Student: The target is a ribonuclease PIN domain-containing protein from Methanosarcina.

Target sequence: MDYYTKREKRRKMTSYIADSAVFIMGNCNVDSSLLITVPSVVDELKSRDAVLRFDLAKEGGLRVEWPEPEMVKEVREKAEQTRDSEELSKTDLEILAKALEHRETAVLLTDDYAVQNVAVQLGIQVKPIAQKKIKDVLIWQKQCIGCKKTFEKGDECPICGSPLKKKRKKRLKSKSHQES

Starting minibinder: QKKKKLSKGALIKEMRNIYRYFFPRYLRLLPKIRAIIDDPEEQAGYEQTALQIFIRNATDEFEDLLAQ

Backbone model:
Amino acid sequence: MDYYTKREKRRKMTSYIADSAVFIMGNCNVDSSLLITVPSVVDELKSRDAVLRFDLAKEGGLRVEWPEPEMVKEVREKAEQTRDSEELSKTDLEILAKALEHRETAVLLTDDYAVQNVAVQLGIQVKPIAQKKIKDVLIWQKQCIGCKKTFEKGDECPICGSPLKKKRKKRLKSKSHQES
Amino acid sequence: QKKKKLSKGALIKEMRNIYRYFFPRYLRLLPKIRAIIDDPEEQAGYEQTALQIFIRNATDEFEDLLAQ
Repeated sequence: MDYYTKREKRRKMTSYIADSAVFIMGNCNVDSSLLITVPSVVDELKSRDAVLRFDLAKEGGLRVEWPEPEMVKEVREKAEQTRDSEELSKTDLEILAKALEHRETAVLLTDDYAVQNVAVQLGIQVKPIAQKKIKDVLIWQKQCIGCKKTFEKGDECPICGSPLKKKRKKRLKSKSHQES
Repeated sequence: QKKKKLSKGALIKEMRNIYRYFFPRYLRLLPKIRAIIDDPEEQAGYEQTALQIFIRNATDEFEDLLAQ
């Protein structure tokens, strides 16, 4: 009971509804524990790399949830009212429906204009999948332990001769400083 | 009233249960990574990510356990 209550409290944090492109592009920097997707998105993942990124996200806390049928119906009706209804796939409808279920706490991640248009009409917060190609968990650089300069490769600093050590390069660190 | 703190022995037992749940899940990711990723440097990066996920999952559950 206490464990379930604490998990409910964490679920009140912002959640992110991920379409297929999140896994296909591999540039999503959202904590996997905040991600939700639908089974039809999983079915669309074709490359082995996209499937691996999904498997890692799932182990990191990503949830795969069916949309409620009533929400799918509501999304379909709204899409028919807009000029974009014929541009939406079955997967698009289901992602929108899942986002609608969590409207108060969710952000829908998509680059599809028709999906964005319908989401706005439903009061769903929407953001494009980031244009930034971030591999912050897998990005490595070399840093000289002496002069602190960074290099793409090598074992010794070409400037001062000190050893280079692997150091994780974080996009979030660059963003939070904005300058240097 | 249920704000009773776990004994040290009970805490250790629960930590062991958390480990026994998450560690095999981490281990099962390794052959998947090795089967899919050919480049050794990229493979090592994915394996490190899988390890970090295991550590975070276990740590989160331990922190929840201590907050009881």

Tutor: Every structure and outcome here is predicted, and none is measured.

Student: The first mutant is I33→L/A35→G/L65→F. Binder I33 rests against target L52, A35 makes a backbone hydrogen bond to target R48, and L65 has no steady contact. Is this a better binder?

Tutor: No, it is predicted to be far poorer, with no reliable bound structure. Glycine may destabilize helix 1, but the substitutions cannot be judged separately. The starting design remains our template, the best design so far.

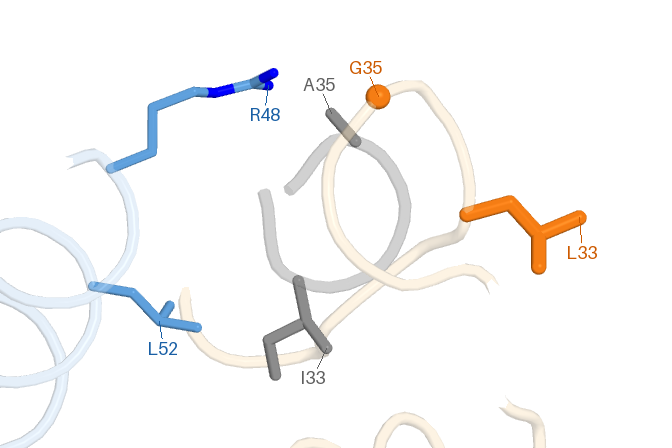
I33→L and A35→G near target R48 and L52, with old side chains gray, new ones orange and target residues blue. Dashes in these pictures mark polar contacts in a single prediction; a bond that most other predictions lack is treated as absent in the text.

Student: Binder I36, in helix 1, lies against target R48 and L52. Would I regret ordering I36→L?

Tutor: Probably; predicted binding gets worse, and the binder's placement becomes uncertain. Leucine is also hydrophobic but branches farther from the backbone, so shape may matter here.

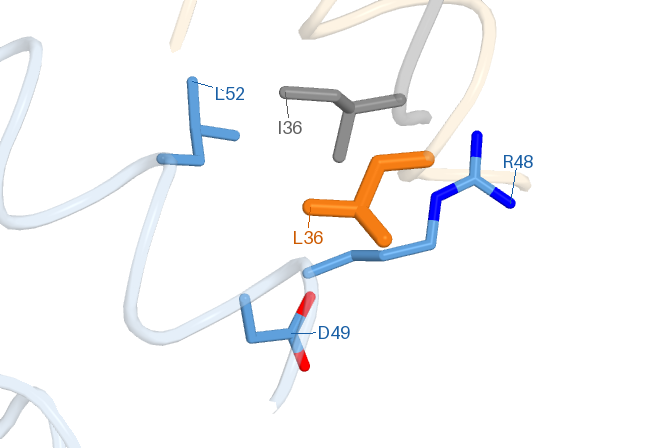
I36→L near target R48, D49 and L52.

Student: Binder D60, in helix 2, forms a salt bridge with target R10. What happens with D60→E?

Tutor: Predicted binding improves, and this becomes the template. E60 keeps the bridge, while the binder shifts and its Y46 gains a hydrogen bond to target R53. Glutamate's extra reach may let the helix settle better without losing the charge pairing.

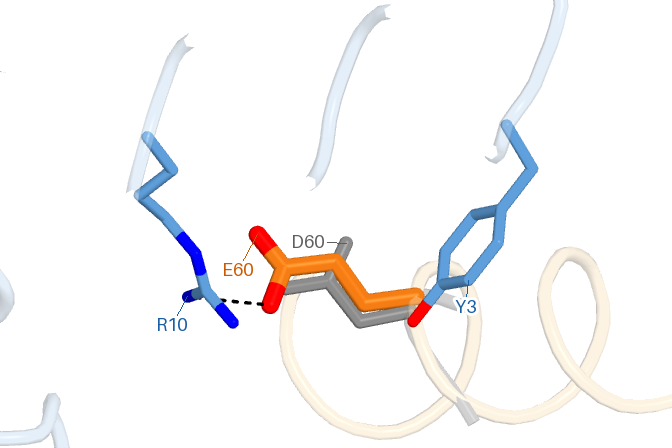
D60→E near target Y3 and R10.

Student: Binder T49, also in helix 2, has no consistent target contact. Does T49→Q make a better binder?

Tutor: Yes, it is predicted to be better, so we carry it forward. Q49 grazes target L56. Elsewhere, binder F22 meets target Y4, and binder E60 and D64 gain salt bridges to target R11 and R10, respectively. Glutamine suits a helix better than threonine, which may help position those distant residues.

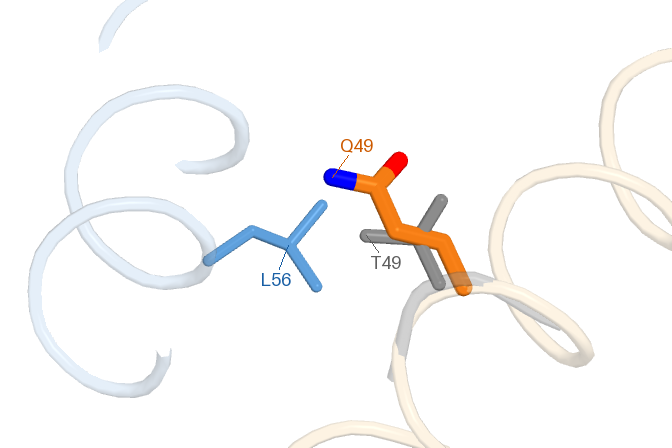
T49→Q near target L56.

Student: Would I regret P31→K/K32→Q/E61→N? In helix 1, P31 has no steady contact and K32 pairs with target D55. In helix 2, E61 leans on target Y3 and R7, forming a salt bridge with the arginine.

Tutor: No, modelled binding improves, and all three enter the template. Q32 lies against target L52 and D55, hydrogen-bonding to the latter. N61 touches target Y4 and hydrogen-bonds to its backbone, while K31 has no steady partner. The binder shifts: its Y46 gains contact with target L52, and its I18, Y21 and F22 leave target Y3. Removing a proline from the helix may help, as may the new hydrogen bonds, but the credit cannot be divided.

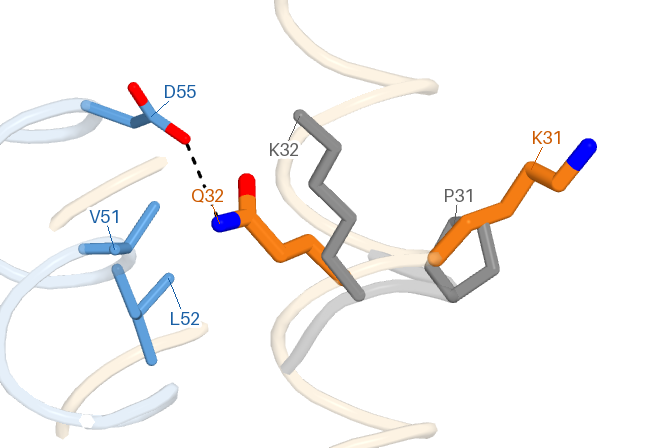
K32→Q and P31→K with target V51, L52 and D55.

Student: Binder R34, in helix 1, makes no lasting target contact. What happens if we go with R34→A?

Tutor: Predicted binding gets much weaker, and no dependable complex emerges. Target contacts do not explain this; perhaps the arginine supports the binder's own fold.

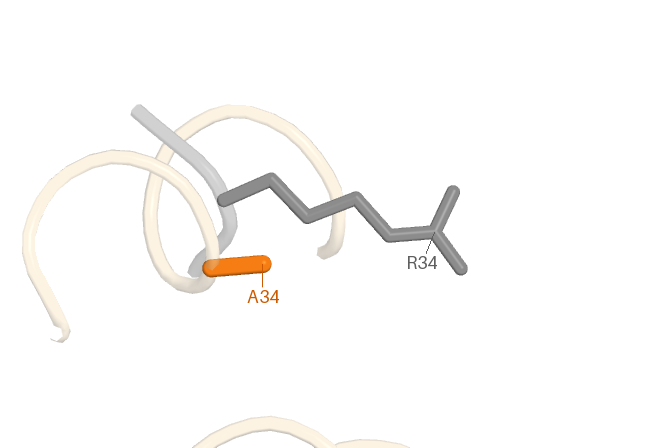
R34→A, with no target residue close enough to show.

Student: Binder R25, in helix 1, lies along target E59 and forms a salt bridge with it. Is R25→Y better?

Tutor: No, it is a poorer binder in the prediction. Y25 still touches E59, but the bridge disappears and the binder shifts. Contact alone probably cannot replace a positive charge beside this acidic residue.

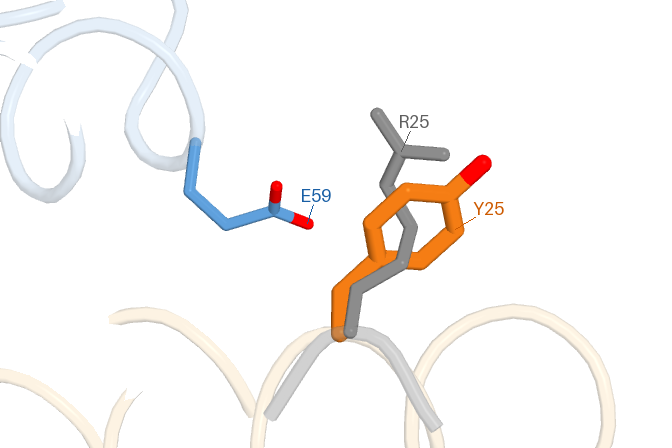
R25→Y near target E59.

Student: Binder I37, in the loop between the helices, touches target L52. Is I37→K something I'd regret?

Tutor: Not really; expected binding is about the same, so the template stays. K37 forms a salt bridge with target D49 but sits near the positive target R53. The binder moves, and its I36 gains contact with target L52. The new attraction may be offset by repulsion and the loss of isoleucine's packing.

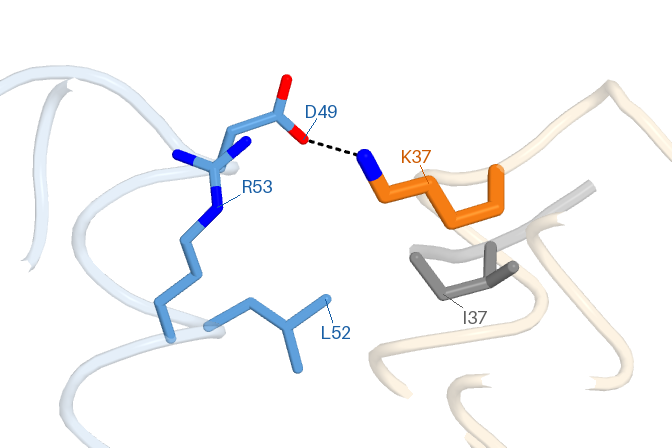
I37→K near target D49, L52 and R53.

Student: And what happens with I37→F, at that same contact with target L52?

Tutor: Very little; predicted binding is roughly unchanged, and we keep isoleucine. Binder F37 and I36 both touch L52, while binder R56 trades its hydrogen bond to target S33 for one to the backbone of target G60. This loop position seems to tolerate quite different side chains.

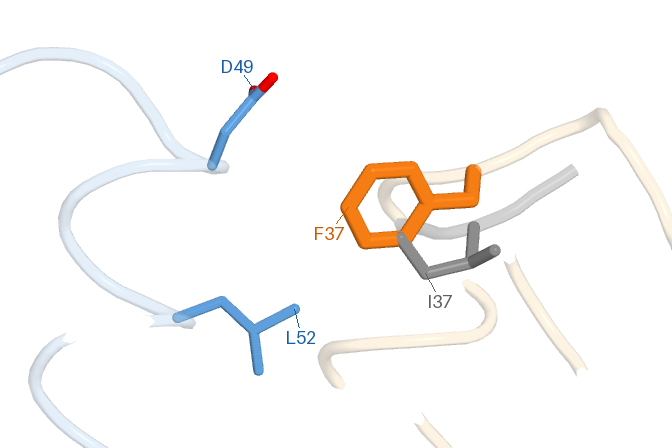
I37→F near target D49 and L52.

Student: Is K8→P/P24→E/Q32→K better than the template? All lie in helix 1, where K8 and P24 lack steady contacts and Q32 meets target L52 and D55.

Tutor: No, they are predicted to be on par, so the template stands. K32 restores the salt bridge to target D55, the binder shifts, and neither P8 nor E24 engages the target. Either lysine or glutamine seems workable at 32, though the other substitutions could mask a difference.

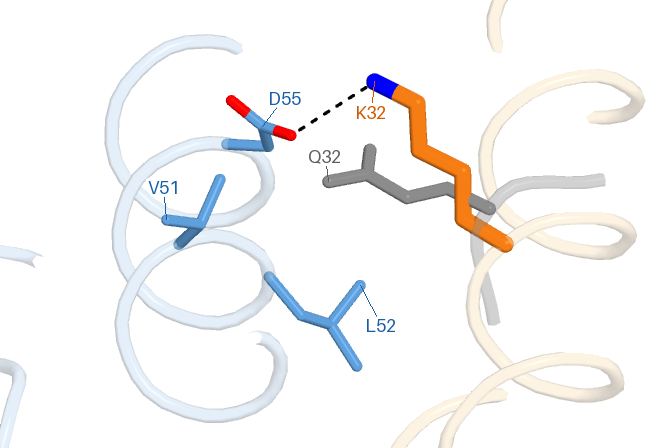
Q32→K near target V51, L52 and D55.

Student: Binder D39, in the loop, only brushes target K175. Would I regret ordering D39→I?

Tutor: Probably; computed binding gets far worse, with no trustworthy placement. So light a contact hardly explains that. Aspartate just before a helix often caps it by accepting backbone hydrogen bonds, a possible role that isoleucine's side chain cannot fill.

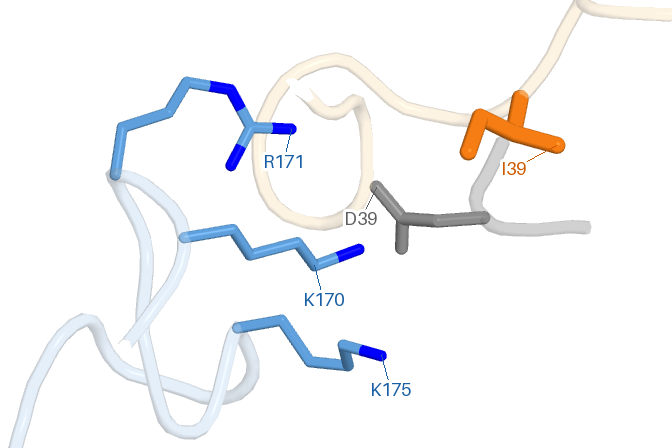
D39→I near target K170, R171 and K175.

Student: What happens with E41→D/A50→Q/I53→T in helix 2? E41 has no steady partner, A50 grazes target L56, and I53 nestles against target L56, E59 and G60.

Tutor: Predicted binding gets much weaker, and the bound arrangement is uncertain. More polar side chains at 50 and 53 may suit the hydrophobic L56 poorly, but this mutant isolates no single cause.

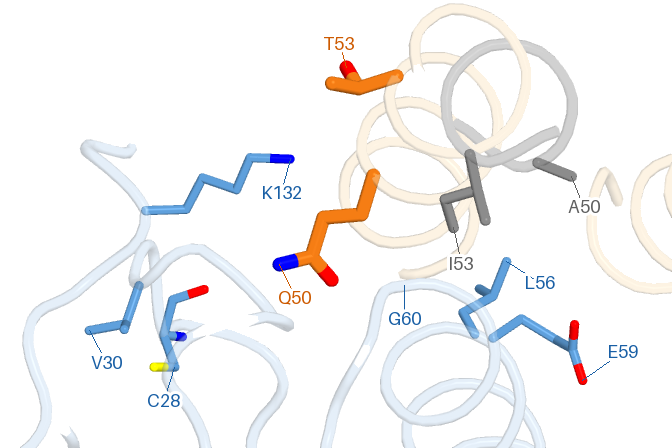
I53→T and A50→Q with target C28, V30, L56, E59, G60 and K132.

Student: Given that light contact between binder A50 and target L56, is A50→I a better binder?

Tutor: No, it is predicted to be far poorer. I50 does press against L56, but binder I53 loses its own contact there, and binder R56 loses its hydrogen bond to target S33. The added bulk probably wedges the surfaces apart.

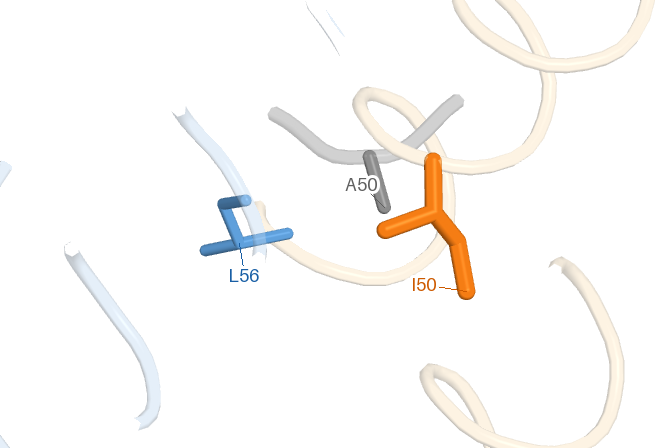
A50→I near target L56.

Student: Back at binder D39, which skims target K175, would I regret D39→Q?

Tutor: Probably; modelled binding is far worse, without a convincing complex. Polar glutamine fares badly, as isoleucine does, suggesting that the loop needs aspartate's charge or its short capping geometry.

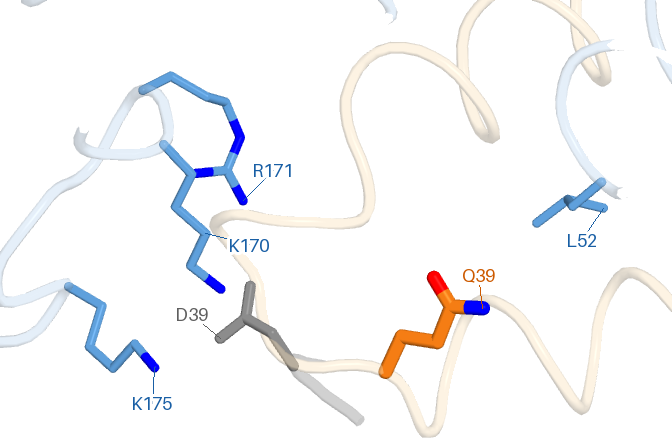
D39→Q with target L52, K170, R171 and K175.

Student: Binder E41 has no regular target contact. What happens with E41→D alone?

Tutor: Nothing really; predicted binding is roughly unchanged, and the template keeps E41. D41 finds no steady partner either. This points to A50→Q, I53→T or both as the likely trouble in the earlier triple mutant.

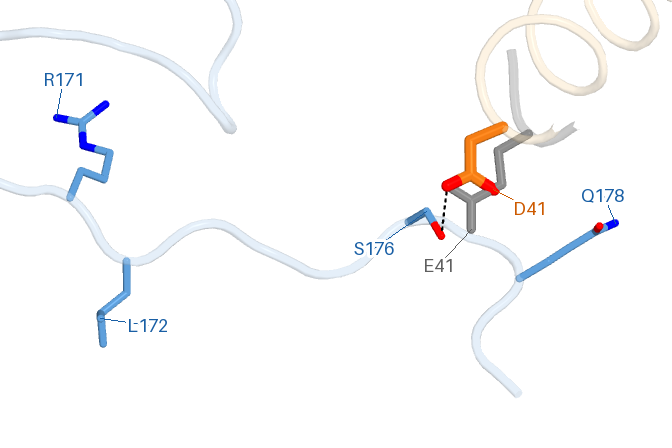
E41→D with target R171, L172, S176 and Q178.

Student: Which design is best overall?

Tutor: The one carrying P31→K/K32→Q/T49→Q/D60→E/E61→N. It is predicted to bind far better than the start, with a confidently modelled interface.

Final sequence: QKKKKLSKGALIKEMRNIYRYFFPRYLRLLKQIRAIIDDPEEQAGYEQQALQIFIRNATENFEDLLAQ

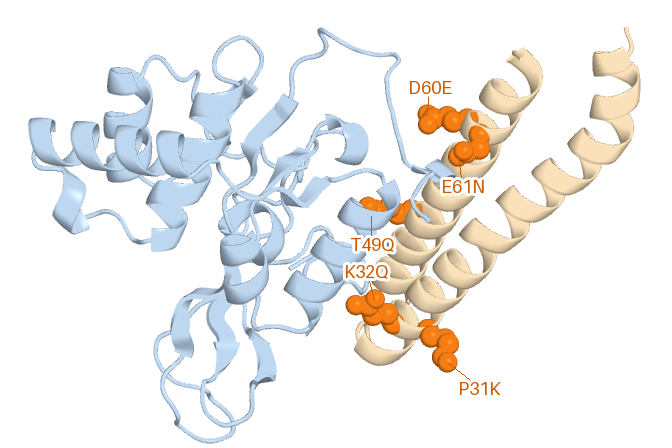
The final complex, with the target pale blue, the binder pale orange and side chains that differ from the start as orange spheres.

Student: What does this target want from a binder?

Tutor: The predictions favor hydrophobic cover over target L52 and L56, supplied by binder L29, I33, I37, Y46 and I53, with I36 against target R48. Binder I18, Y21 and F22 form another patch around target Y4.

Around these patches, they favor matched polar partners: positive binder R25 for target E59, glutamine or perhaps lysine at 32 for target D55, and N61 for the backbone of target Y4. Binder R56 pairs with target D31, and binder N57 bonds to the backbone of target E59, though neither is varied here. Glutamine is favored over threonine at 49, and glutamate over aspartate at 60, although E60 is not among the final design's main contacts.

Binder positions 37 and 41 tolerate the replacements tried. The predictions argue against bulk at 50, leucine at 36 and losing the charge at 25. They also favor keeping binder R34 and D39, which seem to matter despite having little or no contact with the target.